# Designing an antibody Fv against an Arabidopsis U-box domain

The target was the U-box domain of putative U-box domain-containing protein 58 from Arabidopsis thaliana. The site lay mostly on loops, with a few helix and strand residues alongside.

Target sequence: QPPSSFFCPITQEVMKDPHFAADGFTYEAESIRKWLSTGHQTSPMTNLRLSHLTLVPNRALRSAIEELV

Starting Fv: VH: QITLKESGPTLVKPTQTLTLTCTFSGFSLSDDFVGVSWIRQPPGKALEWLASIYWNDVKRNNPSLKSRLTVTKDTSKNQVVLTMTNMDPVDTATYYCARSSLEAGSPGAFDIWGQGTLVTVSS VL: DIQMTQSPSSLSTSVGDRVTITCRASQDYRYRLAWYQQKPGKAPKLLIYALSNLQSGVASRFSGSGSGTDFTFTISSLQPEDVATYFCQQGSPLSYTFGQGTKLEIK

Computed backbone of the complex, before any changes:
Amino acid sequence: QPPSSFFCPITQEVMKDPHFAADGFTYEAESIRKWLSTGHQTSPMTNLRLSHLTLVPNRALRSAIEELV
Amino acid sequence: QITLKESGPTLVKPTQTLTLTCTFSGFSLSDDFVGVSWIRQPPGKALEWLASIYWNDVKRNNPSLKSRLTVTKDTSKNQVVLTMTNMDPVDTATYYCARSSLEAGSPGAFDIWGQGTLVTVSS
Amino acid sequence: DIQMTQSPSSLSTSVGDRVTITCRASQDYRYRLAWYQQKPGKAPKLLIYALSNLQSGVASRFSGSGSGTDFTFTISSLQPEDVATYFCQQGSPLSYTFGQGTKLEIK
């Protein structure tokens, strides 16, 4: 069973392309981009406004997820 | 106006399978970031989450009960169906369906609940 | 797999009093904590979501706070209509867990 940290808080699925958002949480890139592109500027985890909208690849988590396959 | 309503039998005998239907309006499971969940409450006791189904077809069952639970959806009918096998008197409870929606701004919470249906399991 | 332990299990106090109810998580927890009010014979009503956010239409005397494993729900000035059972809920990506509830009465 994959660790819960491997699951996207938006999609509830194991991430393929995990990215950090400004809130310090990691999301599936396509899903957090869709959330932001529809005009939302808040954290899907906290509902607090994000300080910026830049997403950064979470390379360590991606490597951990890939080892599970 | 968003509503959910539970329907199904109110009396079930031990070992039988319970099937409950949640019928909802004012939203669709084809809407992004939406889920419908089943939660039960034995009389005078705590709430217990049973199962969830989401817009993206993800299903989640409570691990303590997961072999007994099946959740499905029919998006065209705005329905979610819970099946729970091998019912026992300890499963007597009010069964609720409830919505979660990231778009509604309440992540990880159930913002709208059905009225609930009491299911009694006895011989 | 996060357990929520709520205290006290019941509380009797006077109109106008400050009410405090706590939940403790079995492990360090994310910010998706919610608080509900449930009156006899009725479905739960969401009051607080994501730790401290007040649900629309909910009176401002209700609030939530906390960090780590310890979370607090407060009614700043108890009103007669607040007689109910209150409970917390965590919403991790894999599961939802509820506290056992606190029955609030007016003496």

Numbering is sequential along each chain rather than by an antibody scheme. The target site included the loop residues F7, P9 to E13, H40 and P44 to N47, the helical S4, K34 and W35, and F25 on a strand. All structures and binding effects were computed, with a model scoring each interface, and nothing was measured. A script chose the substitutions, and each candidate was compared with the template, the best design up to that point.

## The heavy-chain loops around target I10 and W35

Candidate 1 carried heavy-chain N to K at position 56, L to I at position 102 and P to M at position 107, plus light-chain A to S at position 50. Heavy-chain N56 had hydrogen-bonded to the target's T11 backbone, L102 had rested against target I10, W35 and P44, and P107 against P44. Light-chain A50 had touched target T46. The candidate was inferior by the score, so the starting design remained the template.

Heavy-chain I102 kept the leucine's partners, M107 added target P9 and M45, and light-chain S50 bonded to the target's M45 backbone. However, heavy-chain K56 only grazed the target, and heavy-chain E103 lost its hydrogen bond to target H40. The lost bonds may have outweighed the added packing.

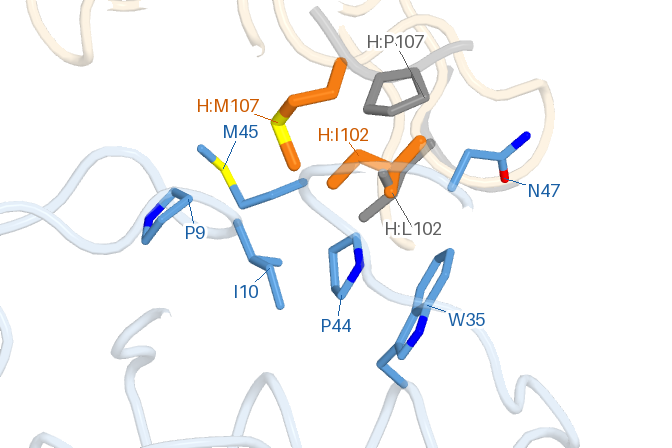
Heavy-chain L to I at position 102 and P to M at position 107 near target P9, I10, W35, P44 and M45, with old side chains gray, new ones orange and target residues blue. Only one of the repeated predictions is pictured each time, with dashes for its possible hydrogen bonds; only those that persist from model to model count as bonds in the text.

Candidate 2 had a single substitution in CDR-H1, heavy-chain F to L at position 33. The phenylalanine had lain across target I10, K34 and W35. By the score, leucine was inferior, and it was dropped. It reached only W35, and heavy-chain W55 also lost contact with target I10. The broad aromatic ring probably spanned this patch in a way the smaller side chain could not.

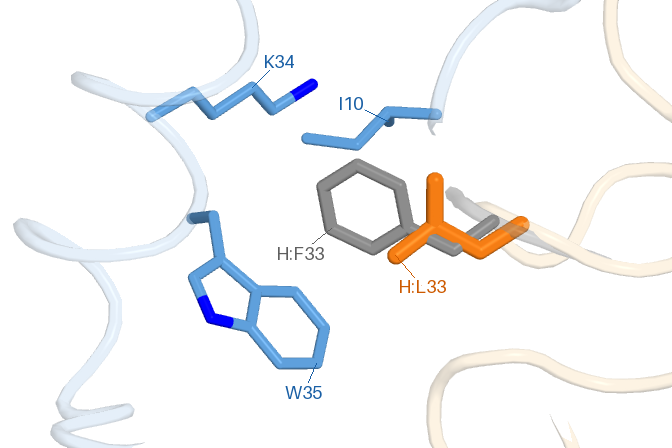
Heavy-chain F to L at position 33, beside target I10, K34 and W35.

Candidate 3 combined heavy-chain F to D at position 33, V to K at position 58, E to L at position 103 and G to L at position 105. F33 had covered the patch just described, V58 had touched target E13, E103 had packed against and bonded to target H40, and G105 had brushed target N47. The result was far inferior by the score and was discarded. The model could not place the Fv with confidence, so there were no new contacts to interpret. Putting a charge on a largely hydrophobic patch and removing the H40 partner were plausible causes, but neither was isolated.

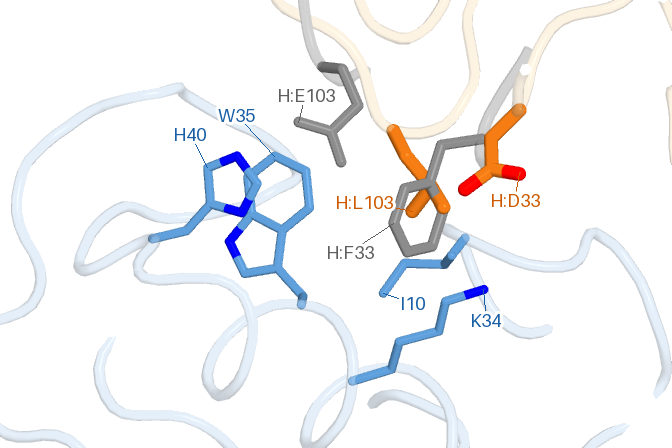
Heavy-chain F to D at position 33 and E to L at position 103, with target I10, K34, W35 and H40.

Candidate 4 brought heavy-chain L to I at position 102 and E to Y at position 103 together with light-chain R to Y at position 32 and P to W at position 93. The heavy-chain pair had contacted target I10, W35, P44 and H40, while light-chain R32 had leaned on target M45 and P93 on target F7. The score rated it far inferior, leaving the template unchanged. Its pose was too uncertain to read, though so much new aromatic bulk may have crowded the interface.

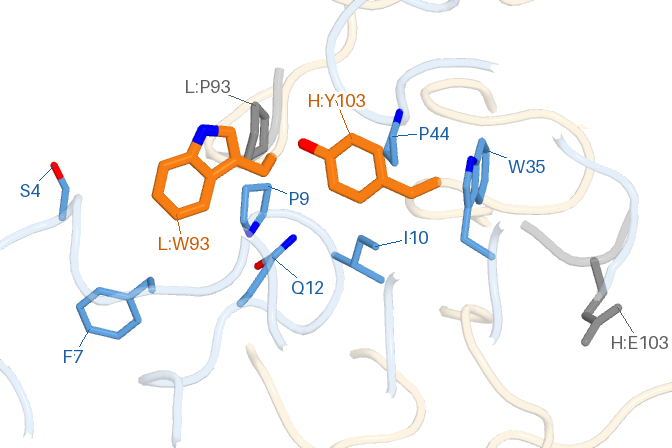
Heavy-chain E to Y at position 103 and light-chain P to W at position 93, with the old binder overlaid on the new pose near target F7, I10, Q12, W35 and P44.

## CDR-H2 and target Q12

Candidate 5 changed heavy-chain Y to N at position 54 and L to I at position 102. The tyrosine had pressed against target Q12, and the leucine against target I10, W35 and P44. This pair was superior by the score and became the template.

Heavy-chain I102 held the same contacts, whereas N54 now hydrogen-bonded to target Q12, as did light-chain Y96 and the backbone of light-chain P93. A glutamine amide both donates and accepts hydrogen bonds, and removing the ring may have let it settle among polar partners. The contacts pointed toward position 54, but the two substitutions were not tested separately.

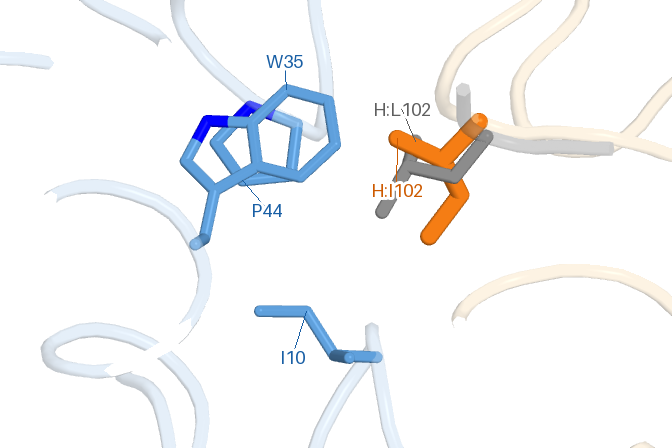
Heavy-chain L to I at position 102, next to target I10, W35 and P44.

Candidate 6 took heavy-chain N to Y at position 54 and I to L at position 102, with light-chain S to R at position 52 and L to K at position 94. Heavy-chain N54 had bonded to target Q12 and I102 had covered target I10, W35 and P44. Light-chain S52 had no lasting contact, and L94 had sat by target F7. It proved inferior by the score and was set aside.

Light-chain K94 bonded to the target's P2 backbone and R52 skimmed target L48. Target Q12, however, lost its bonds to heavy-chain position 54 and light-chain P93. Undoing the previous pair of substitutions was the likeliest cost, although the new positive charges could have contributed.

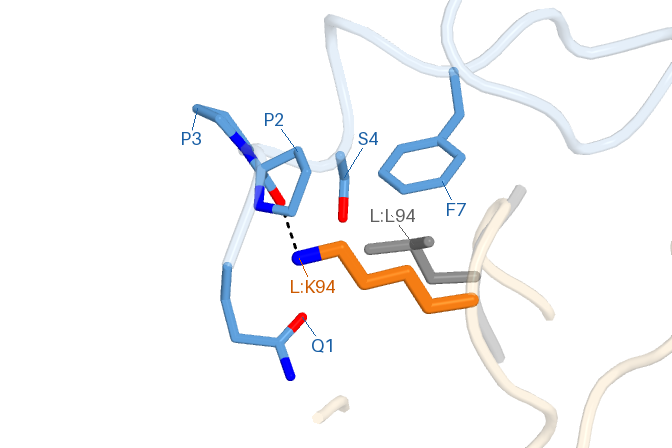
Light-chain L to K at position 94, near target Q1, P2, P3, S4 and F7.

## CDR-H3 and the neighbouring light-chain loops

Candidate 7 introduced heavy-chain I to Y at position 102 and P to Y at position 107, plus light-chain Y to F at position 31 and N to S at position 53. In the template, heavy-chain I102 met target I10, W35 and P44, and P107 met P44 and M45. Light-chain Y31 only grazed target S4, S5 and M45, while N53 bonded to the target's T46 backbone. The candidate was inferior by the score and was not kept.

Both new tyrosines lay on target I10 and W35, with heavy-chain Y102 also bonding to the target's P9 backbone. Light-chain F31 covered target F25, M45 and T46, and S53 bonded to target N47. These contacts did not explain the decline, though the tyrosines may have competed for one patch.

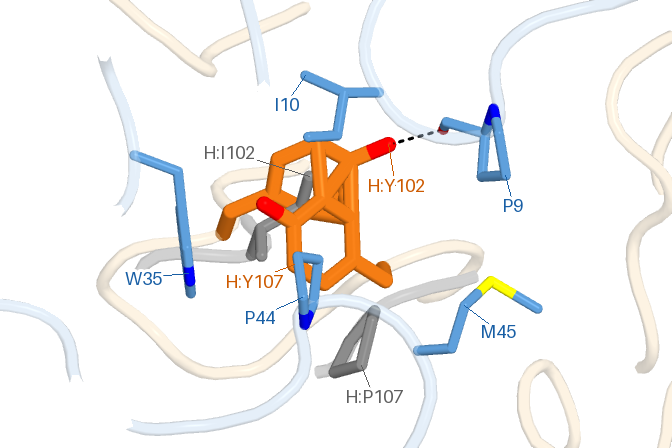
Heavy-chain I to Y at position 102 and P to Y at position 107, with target P9, I10, W35, P44 and M45.

Candidate 8 changed only heavy-chain S to G at position 106, where the serine had made no consistent contact with the target. Glycine was superior by the score and entered the template. It made no stable contact either. Elsewhere, light-chain N53 gained a bond to target N47, while some packing against target Q12, T46 and N47 disappeared. Glycine allows backbone angles that are unfavorable for other residues, so it may have relaxed CDR-H3, but the contacts alone gave no clear reason.

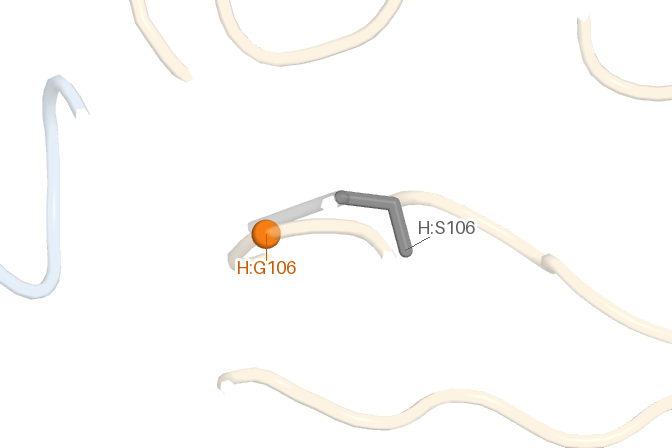
Heavy-chain S to G at position 106, with no target residue near enough to draw.

Candidate 9 combined heavy-chain G to A at position 105 with light-chain Y to E at position 29, L to F at position 33 and Q to A at position 55. Of these, only light-chain Y29 had steadily engaged the target, through a hydrogen bond to S4. The set was slightly superior by the score, and all four were carried forward. Light-chain E29 kept that bond, the other three stayed out of regular contact, and light-chain L94 picked up target Q1. Subtle changes in loop shape might account for the gain, which could not be assigned to any one substitution.

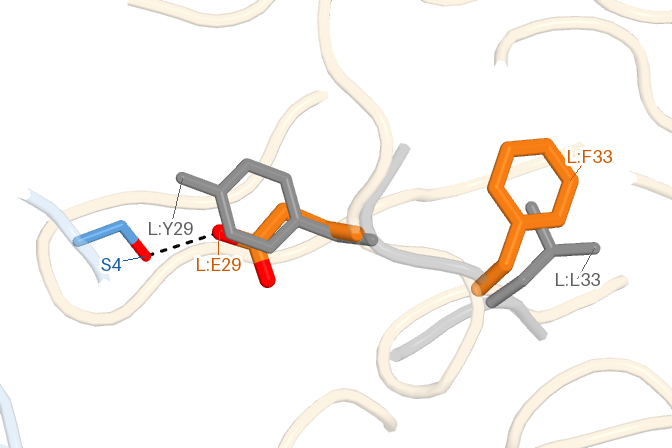
Light-chain Y to E at position 29 and L to F at position 33, with target S4.

Candidate 10 changed light-chain N to Q at position 53. The asparagine had bonded to target N47 and the T46 backbone. The score was essentially level, and the template stood. Glutamine kept the N47 bond and packed there too, but gave up the backbone bond. Light-chain R32 and A50 gained packing while E29 lost its bond to target S4, so the exchanges presumably cancelled.

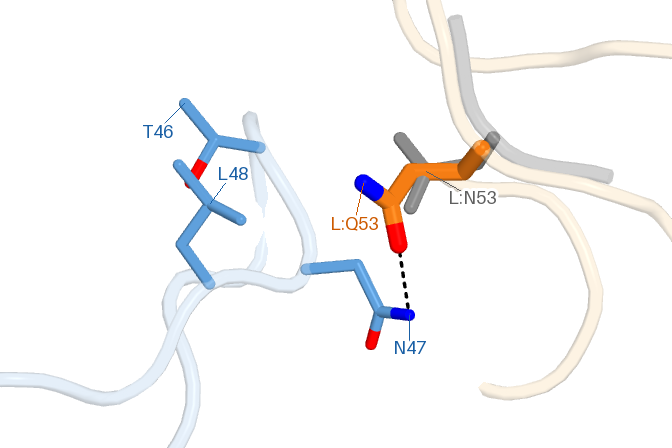
Light-chain N to Q at position 53, beside target T46, N47 and L48.

## The helix at target K34 and W35

Candidate 11 changed heavy-chain F to V at position 33, where the ring still lay over target I10, K34 and W35. Valine came out slightly inferior by the score and was not adopted. It scarcely reached I10. Heavy-chain D32 lost its salt bridge to target K34, I102 its contact with target I10, and E103 its bond to target H40. As with leucine, a smaller side chain seemed to unsettle its neighbours. New contacts with target T11, E13 and M45 may have softened the loss.

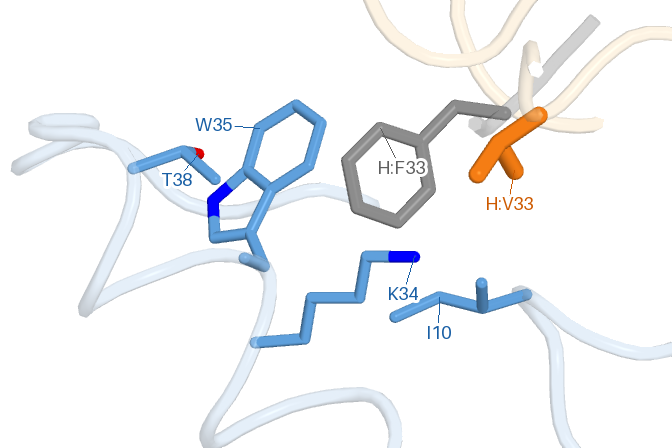
Heavy-chain F to V at position 33, with target I10, K34, W35 and T38.

## The target's N-terminus, Q12 and F25

Candidate 12 carried light-chain A to Q at position 55 and L to R at position 94. The alanine had no steady partner, and the leucine had touched target Q1 and F7. It was on a par with the template by the score and did not replace it. Arginine retained that packing and added bonds to target S4 and the P2 backbone. Light-chain E29 and P93 lost their bonds to target S4 and Q12 respectively, suggesting that interactions had mostly been redistributed.

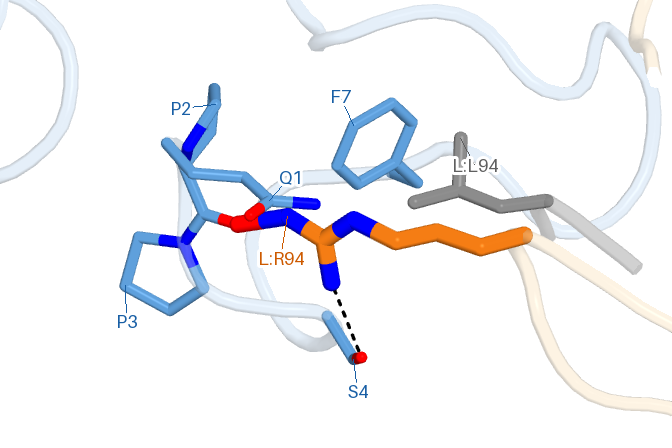
Light-chain L to R at position 94, near target Q1, P2, P3, S4 and F7.

Candidate 13 paired heavy-chain R to Y at position 60 with light-chain Y to V at position 31. The arginine had bonded to the target's Q12 backbone, and the tyrosine had covered target F25, M45 and T46. By the score it was slightly inferior, so the template was retained. Heavy-chain Y60 bonded to target Q12, but heavy-chain N54 and light-chain P93 no longer did, and light-chain V31 fell short of target T46. Either the disturbed polar network or the reduced coverage could have been responsible.

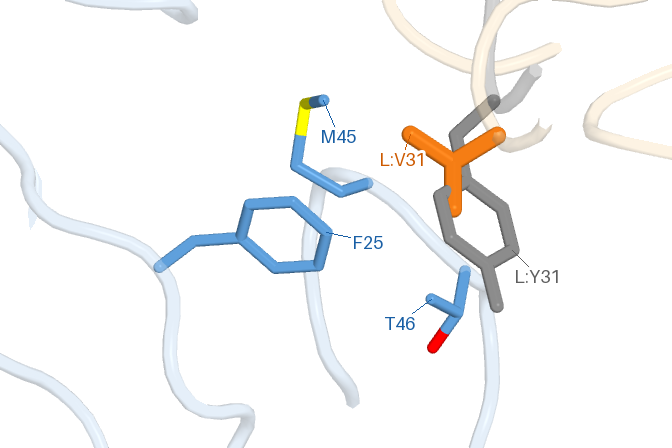
Light-chain Y to V at position 31, beside target F25, M45 and T46.

Candidate 14 changed light-chain L to T at position 94, where leucine had contacted target Q1 and F7. The score hardly moved, and leucine stayed. Threonine kept only F7. Light-chain E29 and P93 lost their hydrogen bonds, while R32 and N53 gained packing on target M45 and N47. Every residue tried at position 94 reached target F7, which may explain the tolerance.

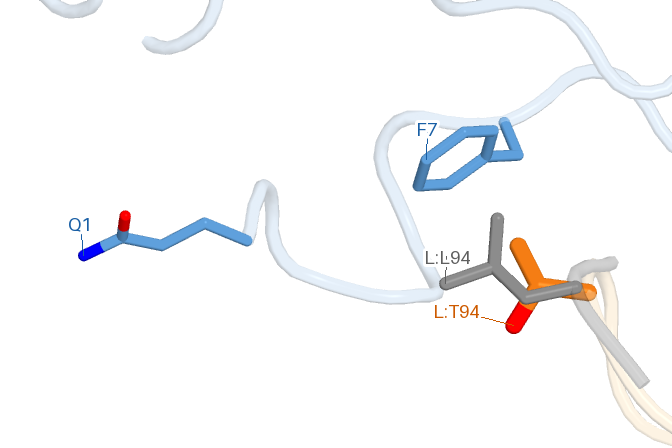
Light-chain L to T at position 94, with target Q1 and F7.

## The whole interface

The best design was candidate 9, far superior to the start by the score and with a confidently predicted interface. Its heavy-chain substitutions were Y to N at position 54, L to I at position 102, G to A at position 105 and S to G at position 106. Its light-chain substitutions were Y to E at position 29, L to F at position 33 and Q to A at position 55.

Final Fv: VH: QITLKESGPTLVKPTQTLTLTCTFSGFSLSDDFVGVSWIRQPPGKALEWLASINWNDVKRNNPSLKSRLTVTKDTSKNQVVLTMTNMDPVDTATYYCARSSIEAAGPGAFDIWGQGTLVTVSS VL: DIQMTQSPSSLSTSVGDRVTITCRASQDERYRFAWYQQKPGKAPKLLIYALSNLASGVASRFSGSGSGTDFTFTISSLQPEDVATYFCQQGSPLSYTFGQGTKLEIK

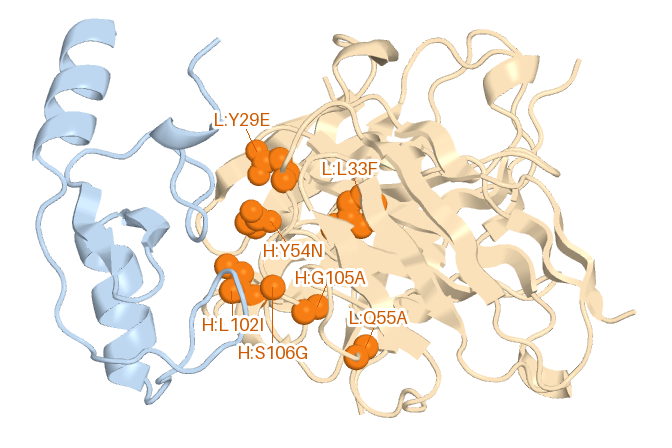
The final complex, with the target pale blue, the binder pale orange and side chains that differ from the start as orange spheres.

The predictions favored hydrophobic cover over target I10 and W35, supplied by phenylalanine at heavy-chain position 33 and an aliphatic residue at 102. Beside these, acidic heavy-chain D32 and E103 paired with target K34 and H40. Around target Q12 they favored hydrogen-bond partners, with a small amide at heavy-chain position 54 supported by heavy-chain R60 and light-chain Y96. Glycine was preferred to serine at heavy-chain position 106, despite making no steady contact.

On the light chain, the favored design had an aromatic residue at position 31 over target F25 and M45, and an amide at 53 for target N47. Position 94 accepted leucine, arginine or threonine. The predictions argued against shrinking heavy-chain F33 and, from combined substitutions only, against loading CDR-H3 with bulky side chains or replacing heavy-chain N56 or E103. Extra contacts alone did not reliably improve predicted binding.